Interviewer: A lone tryptophan sits near the end of our target, the flagellar export chaperone FliS, within the site covered by a 67-residue minibinder.

The target sequence is: MGYSSGAKQYKKNQIETASPKQLVILLYEGAIKFIRLGELAVEKKEYDKVNTNLIKAQDIVAELMVSLNHQDGGNAIASELENLYSFILNQLIQANLHKDKEKMSEARGLMTELLEAWTSI

The starting binder is: MLSEERLEALGKDALPDDEVLERLIYFYVEFIYLDDEDDDDDDDREELRRERIEAADRWVERRRAAQ

A model of the two together, with the target as the first chain:
């Protein structure tokens, strides 16, 4: 009756009413989810799933990095974010290459810290 | 850890502009939202895909109307 319809309606409402900041937050939450799924896949030795999930996380971080605007005054924060996204992206690449759950957790922690910054404004 | 001044700069200077936001909403719908539905059959998956694209279309229309 309402289960499938209710769940789909909630997800549609989340997208349709998202503010610009909420959309960025949703992307962060997606990246964090995929990193955590990669960590779990390492524990289960499901290395194909590690690859899939970490590549998805990398794609999100890359999209966020490309989305930065450097042209306006006050571009110092955009440059800092670009450097941080680049560092996180490299961490995710190395973590996937080495199937290193600890490095995944470190990258997830950095993303979580940034997410908290976005939610506080 | 960001200072209060850097938090304000984050909100003003690092938010994507409208053109980028339109690209990001479709990226989110196609890339992140679909992954949660991998186990659905093909017909349900196609209908969900259409509905999510339509939601993104409505988001874009509302954003442009508010400009």
């Amino acid at each position: 009756m309402g289960y499938s319809s209710g769940a789909k309606q909630y997800k549609k409402n989340q997208i349709e009413t998202a503010s610009p900041k909420q959309l960025v937050i949703l992307l962060y939450e997606g990246a964090i989810k995929f990193i955590r799924l990669g960590e779990l896949a390492v524990e289960k030795k499901e290395y194909d799933k590690v690859n899939t999930n970490l590549i998805k996380a990398q794609d999100i971080v890359a999209e966020l990095m490309v989305s930065l605007n450097h042209q306006d005054g006050g571009n110092a924060i955009a440059s800092e974010l670009e450097n941080l996204y680049s560092f996180i992206l490299n961490q995710l690449i190395q973590a996937n290459l080495h199937k290193d759950k600890e490095k995944m957790s470190e990258a997830r922690g950095l993303m979580t810290e940034l997410l908290e910054a976005w939610t506080s404004i | 850890m960001l200072s209060e001044e850097r938090l304000e700069a984050l909100g003003k200077d690092a938010l994507p502009d409208d053109e980028v936001l339109e690209r990001l909403i479709y990226f989110y719908v196609e890339f992140i939202y679909l992954d949660d539905e991998d186990d659905d059959d093909d017909d349900d998956r196609e209908e969900l895909r259409r509905e999510r694209i339509e939601a993104a279309d409505r988001w874009v229309e509302r954003r442009r109307a508010a400009q």

How do they meet?

Designer: That tryptophan, target Trp118, lies against the binder's first helix and the following loop. The second helix covers target Leu23, Leu27 and Ile60, and the third reaches target Glu16. Nothing here is measured, so all structures and effects on binding are a model's predictions.

Interviewer: How does a candidate with D13T and I25W fare?

Designer: It ranks lower than the start. Binder Asp13, in the first helix, only grazes the target, while Ile25, in the second, rests on target Ile15 and Leu23. The candidate cannot be placed reliably. Tryptophan may crowd that patch, but neither change is isolated.

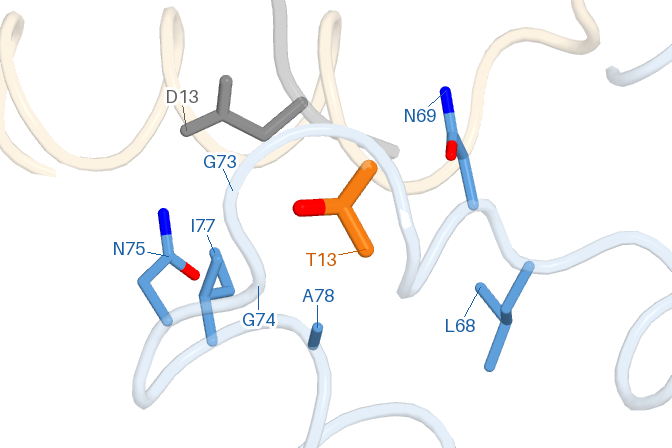
D13T near target Asn69 and Ile77, with the old side chain gray, the new one orange and target residues blue. Each close-up shows one of several predicted models, with close polar atoms joined by dashes; the discussion ignores those that don't recur across predictions.

Interviewer: What about L10Y with E51D?

Designer: The ranking hardly moves, so the start stays. In the first helix, binder Leu10 touches target Ile77, Leu81, Ala117, Trp118 and Ile121. Tyrosine instead meets target Asn75 and Ile77 and hydrogen-bonds to the Ala76 backbone. Binder Asp51, in the third helix, settles against target Lys12, and binder Leu7 reaches Trp118, so gains may offset losses.

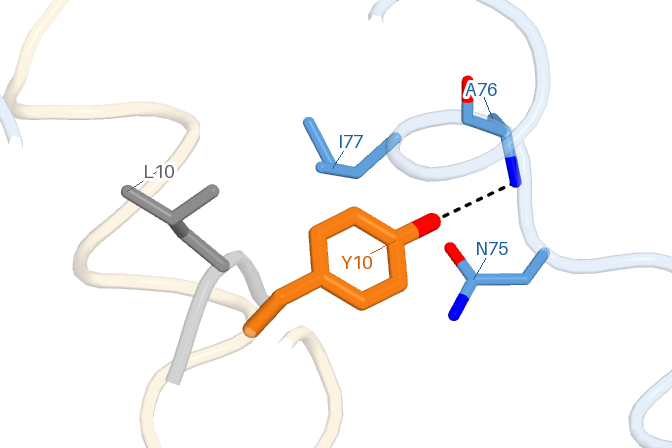
L10Y near target Asn75, Ala76 and Ile77, with the old binder overlaid on the new pose.

Interviewer: And R6G, also in the first helix?

Designer: It ranks level with the start and is not kept. Binder Arg6 forms a salt bridge with target Glu80, whereas glycine merely brushes target Ile77. The bridge appears dispensable.

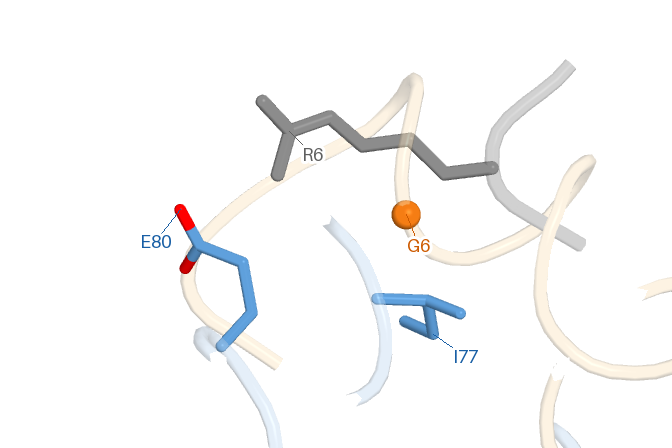
R6G beside target Ile77 and Glu80.

Interviewer: What happens with L10K and L21P?

Designer: Together they are expected to hurt. Binder Leu10 sits in the hydrophobic patch around Trp118, and Leu21 touches target Pro20. No dependable pose emerges for the candidate. Burying a charge or putting proline in the second helix could each be costly.

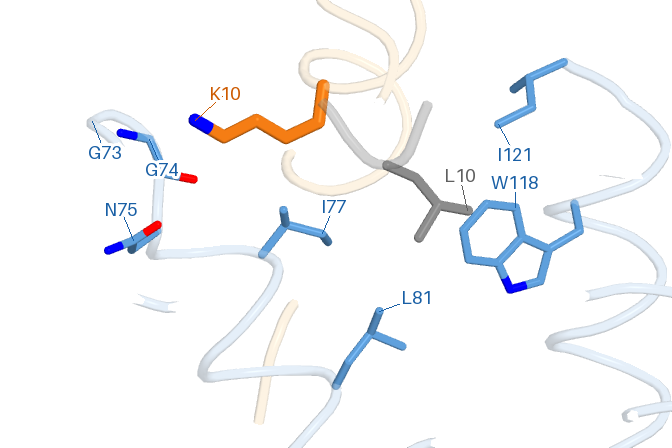
L10K overlaid on the earlier pose, near target Ile77, Leu81 and Trp118.

Interviewer: How about A14V with R23I?

Designer: This ranks below the start. Binder Ala14, in the loop, lies against Trp118, and Arg23, in the second helix, pairs with target Glu63. Isoleucine cannot supply that charge, but the new arrangement is too uncertain to assign blame.

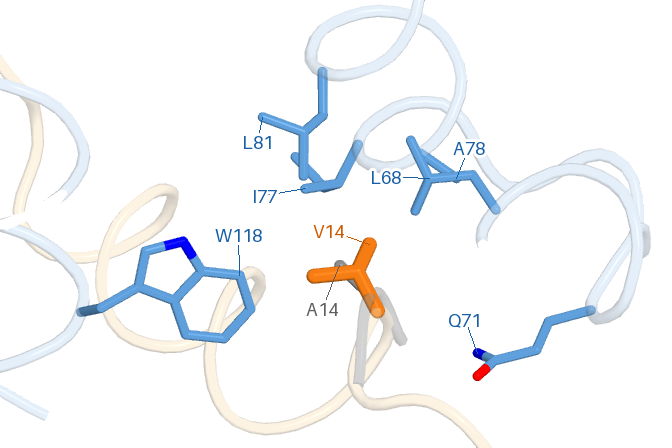
A14V among target Leu68, Ile77 and Trp118.

Interviewer: What do R6Q and L7V do?

Designer: They rank higher, making a new running best. Binder Gln6 exchanges the Glu80 bridge for contact with target Ile77, while Val7 keeps target Ala117 but lets go of Ile121, as does binder Leu10. The binder's tip also engages, with Met1 on target Leu84 and Leu110, and Leu2 on target Leu114. That added hydrophobic cover may explain the gain, which belongs to the pair.

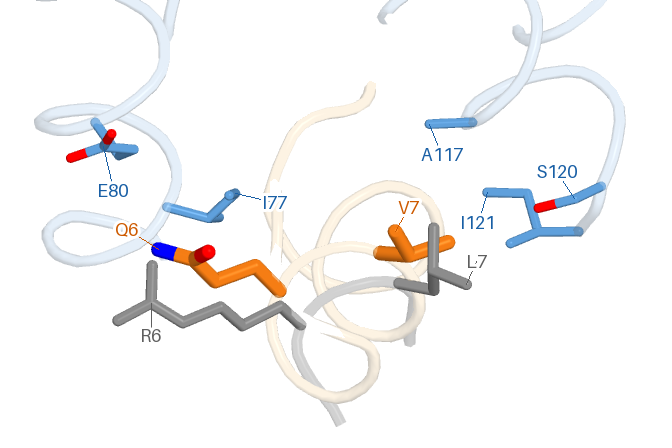
R6Q and L7V near target Ile77, Glu80, Ala117 and Ile121.

Interviewer: With those carried forward, what does L10V do?

Designer: It ranks far lower. Valine still touches target Leu81, Ala117 and Trp118 and adds Leu114, but loses Ile77. Binder Gln6 also leaves Ile77, and Met1 leaves target Leu84 and Leu110. Leucine and tyrosine both reach Ile77, so a short, branched side chain may seat this helix poorly.

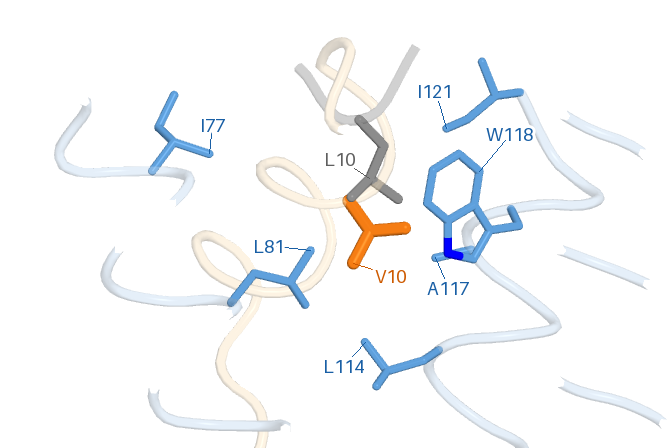
L10V among target Ile77, Leu81, Leu114 and Trp118.

Interviewer: And I25V?

Designer: It makes no clear difference, and the running best stands. Valine only skims target Ile15 and Leu23, where isoleucine fits closely, suggesting that tight packing here is not essential.

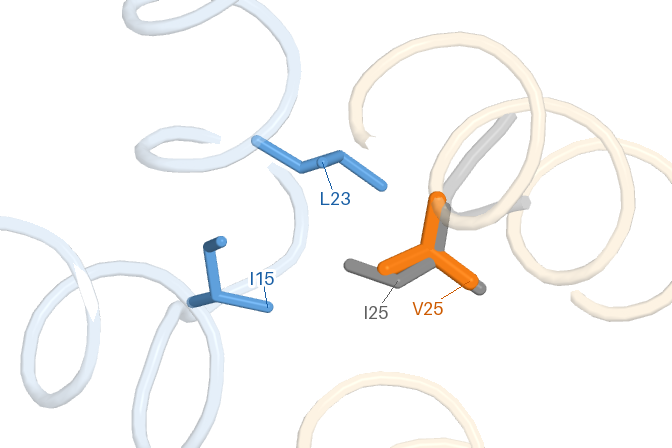
I25V beside target Ile15 and Leu23.

Interviewer: Where does L21I with D35Q land?

Designer: Lower than the running best. Binder Ile21 keeps target Pro20 and adds Leu23. In the loop after the second helix, binder Asp35 touches target Phe34 and forms a salt bridge with Lys56, while glutamine offers just a hydrogen bond to that lysine. That loss may matter, though the isoleucine could also be responsible.

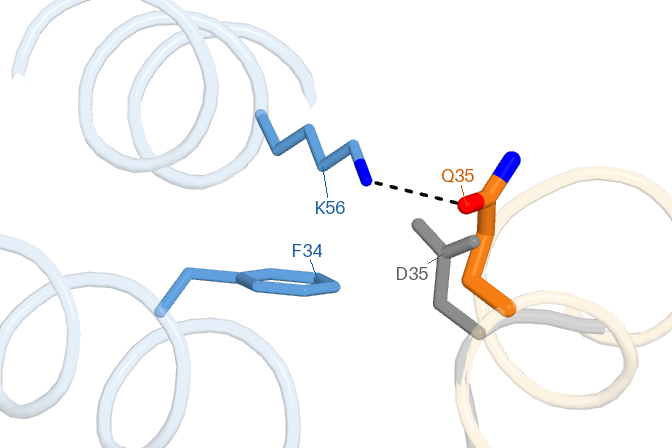
D35Q beside target Phe34 and Lys56.

Interviewer: What is predicted for A14E?

Designer: It is expected to hurt badly. Alanine nestles against target Trp118, but with glutamate the binder has no trustworthy placement. A larger, charged group probably suits this hydrophobic corner poorly.

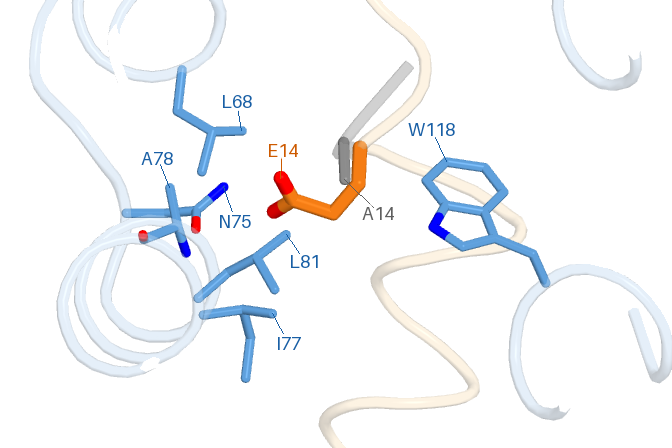
A14E near target Ile77, Leu81 and Trp118.

Interviewer: And A14V by itself?

Designer: That ranks lower. Valine keeps Trp118, adds target Leu68, Ile77 and Ala78, and makes a backbone hydrogen bond to Gln71. However, binder Leu10 loses target Leu81, and binder Arg23 loses its hydrogen bond to target Ser67. The extra bulk seems to gain local contacts by disturbing the fit elsewhere.

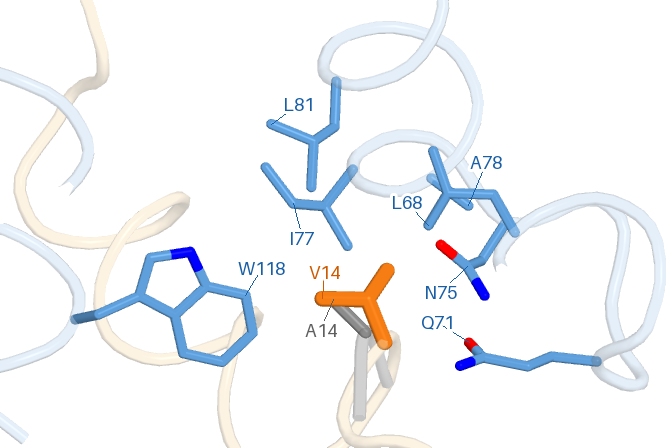
A14V with target Leu68, Gln71, Ile77, Ala78 and Trp118.

Interviewer: What about F31R with D44E?

Designer: The pair is expected to help and joins the running best. Late in the second helix, binder Phe31 lies against target Lys56 and Ile60, whereas arginine forms a salt bridge with target Asp59. Binder position 44, in the third helix, has no lasting target contact either way. The charge pairing is a plausible reason, though it is not tested alone.

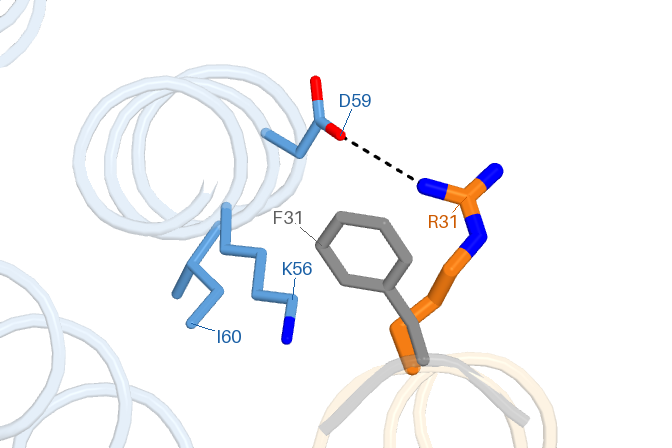
F31R near target Lys56, Asp59 and Ile60.

Interviewer: How does Y33P fare, in the adjoining loop?

Designer: It ranks higher and is carried forward. Binder Tyr33 touches target Lys11 and Ile15 and hydrogen-bonds to the backbone of Lys11 and Lys12. Proline instead accepts a backbone hydrogen bond from target Lys33, while binder Leu34 and Leu48 take up Lys11 and Lys12. Binder Ile32 loses target Leu27, and Asp35 its bridge to target Lys56. Proline may stiffen the loop in a shape that outweighs those losses.

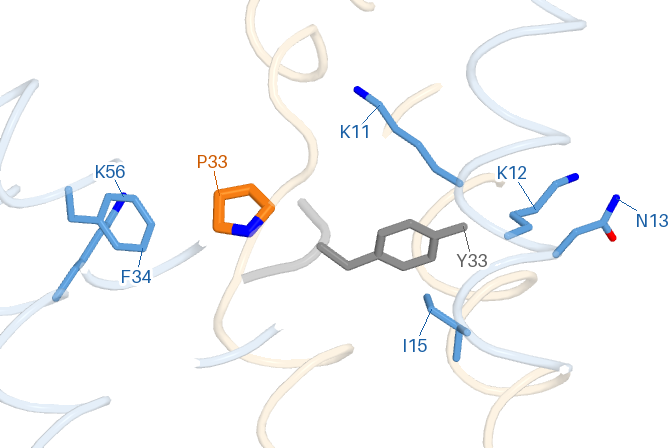
Y33P with target Lys11, Lys12, Ile15 and Phe34.

Interviewer: What comes of A14F with R62T?

Designer: This candidate falls far below the running best. Binder Phe14 touches target Ile77 and Ala78 but gives up Trp118, and binder Leu10 loses target Ile77 and Ala117. In the third helix, Thr62 lacks arginine's hydrogen bond to the target Glu16 backbone. Crowding would fit the other results at position 14, but either change may contribute.

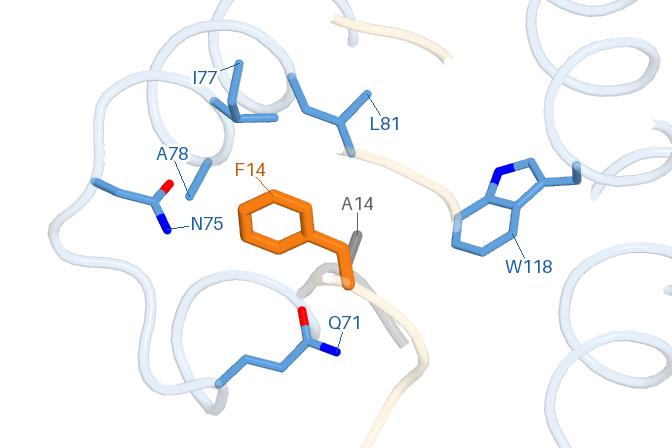
A14F near target Ile77, Ala78 and Trp118.

Interviewer: And D40L?

Designer: It ranks higher and becomes the running best. Binder Asp40, in the loop before the third helix, has a salt bridge with target Lys8, while leucine makes no persistent target contact. The contacts do not explain this gain.

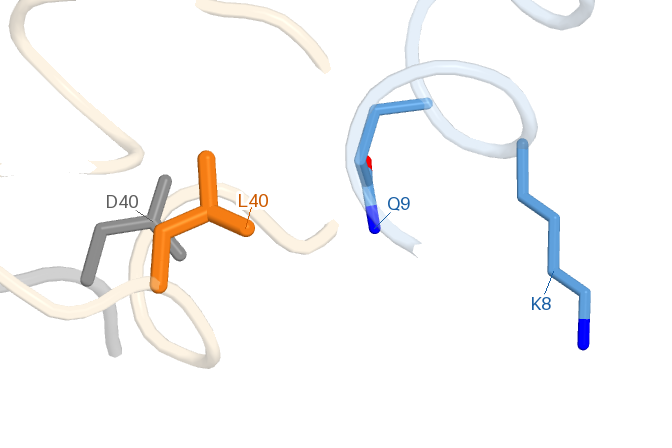
D40L near target Lys8 and Gln9.

Interviewer: What about I25L with F27D?

Designer: They rank far lower. Binder Leu25 keeps target Leu23 but loses Ile15. Binder Phe27, in the second helix, spreads across target Leu27, Asp59, Ile60 and Glu63, whereas aspartate gives up that packing and puts a negative charge beside Glu63. Lost packing and repulsion are likely causes, although the changes are not separated.

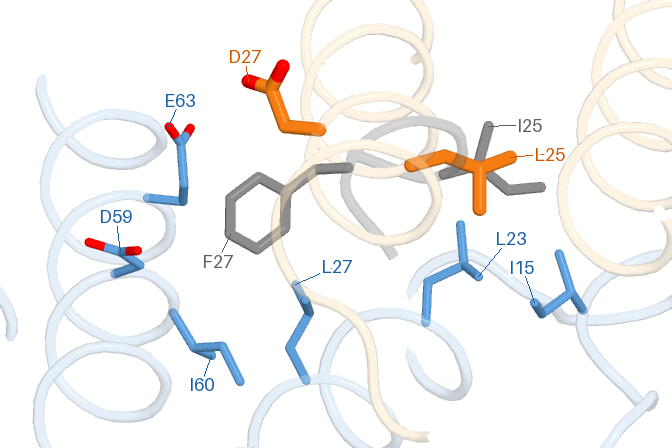
I25L and F27D with target Ile15, Leu23, Leu27 and Glu63.

Interviewer: Which candidate is best overall?

Designer: The one carrying R6Q, L7V, F31R, Y33P, D40L and D44E. It ranks far higher than the start, and its interface is predicted with confidence.

Its sequence is: MLSEEQVEALGKDALPDDEVLERLIYFYVERIPLDDEDDLDDDEREELRRERIEAADRWVERRRAAQ

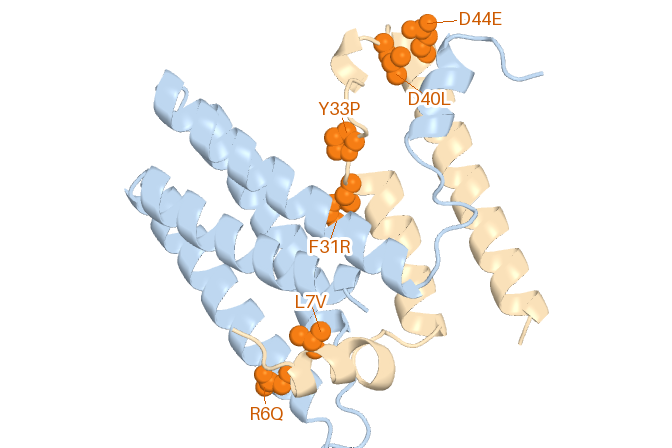
The final complex, with the target pale blue, the binder pale orange and side chains that differ from the start as orange spheres.

Interviewer: So what does this target want from a binder?

Designer: The predictions favor hydrophobic cover around target Ile77 and Trp118, with leucine's reach at binder position 10 and a small alanine at 14. Gln6 with Val7 is favored too, with the binder's tip lying near target Leu114. Along the second helix, the best candidate keeps Leu24, Phe27 and Tyr28 over the patch around target Leu27, and sets Arg31 against target Asp59. Proline at 33 and leucine at 40 are preferred in the following loop. Binder Arg58 and Trp59 meet target Glu16, though, like Leu24 and Tyr28, they are never varied.

The predictions argue against valine at binder position 10 and added bulk or negative charge at 14. Less directly, since the evidence comes from paired changes, they also disfavor lysine at 10, proline at 21, tryptophan at 25 and an acid at 27 facing target Glu63.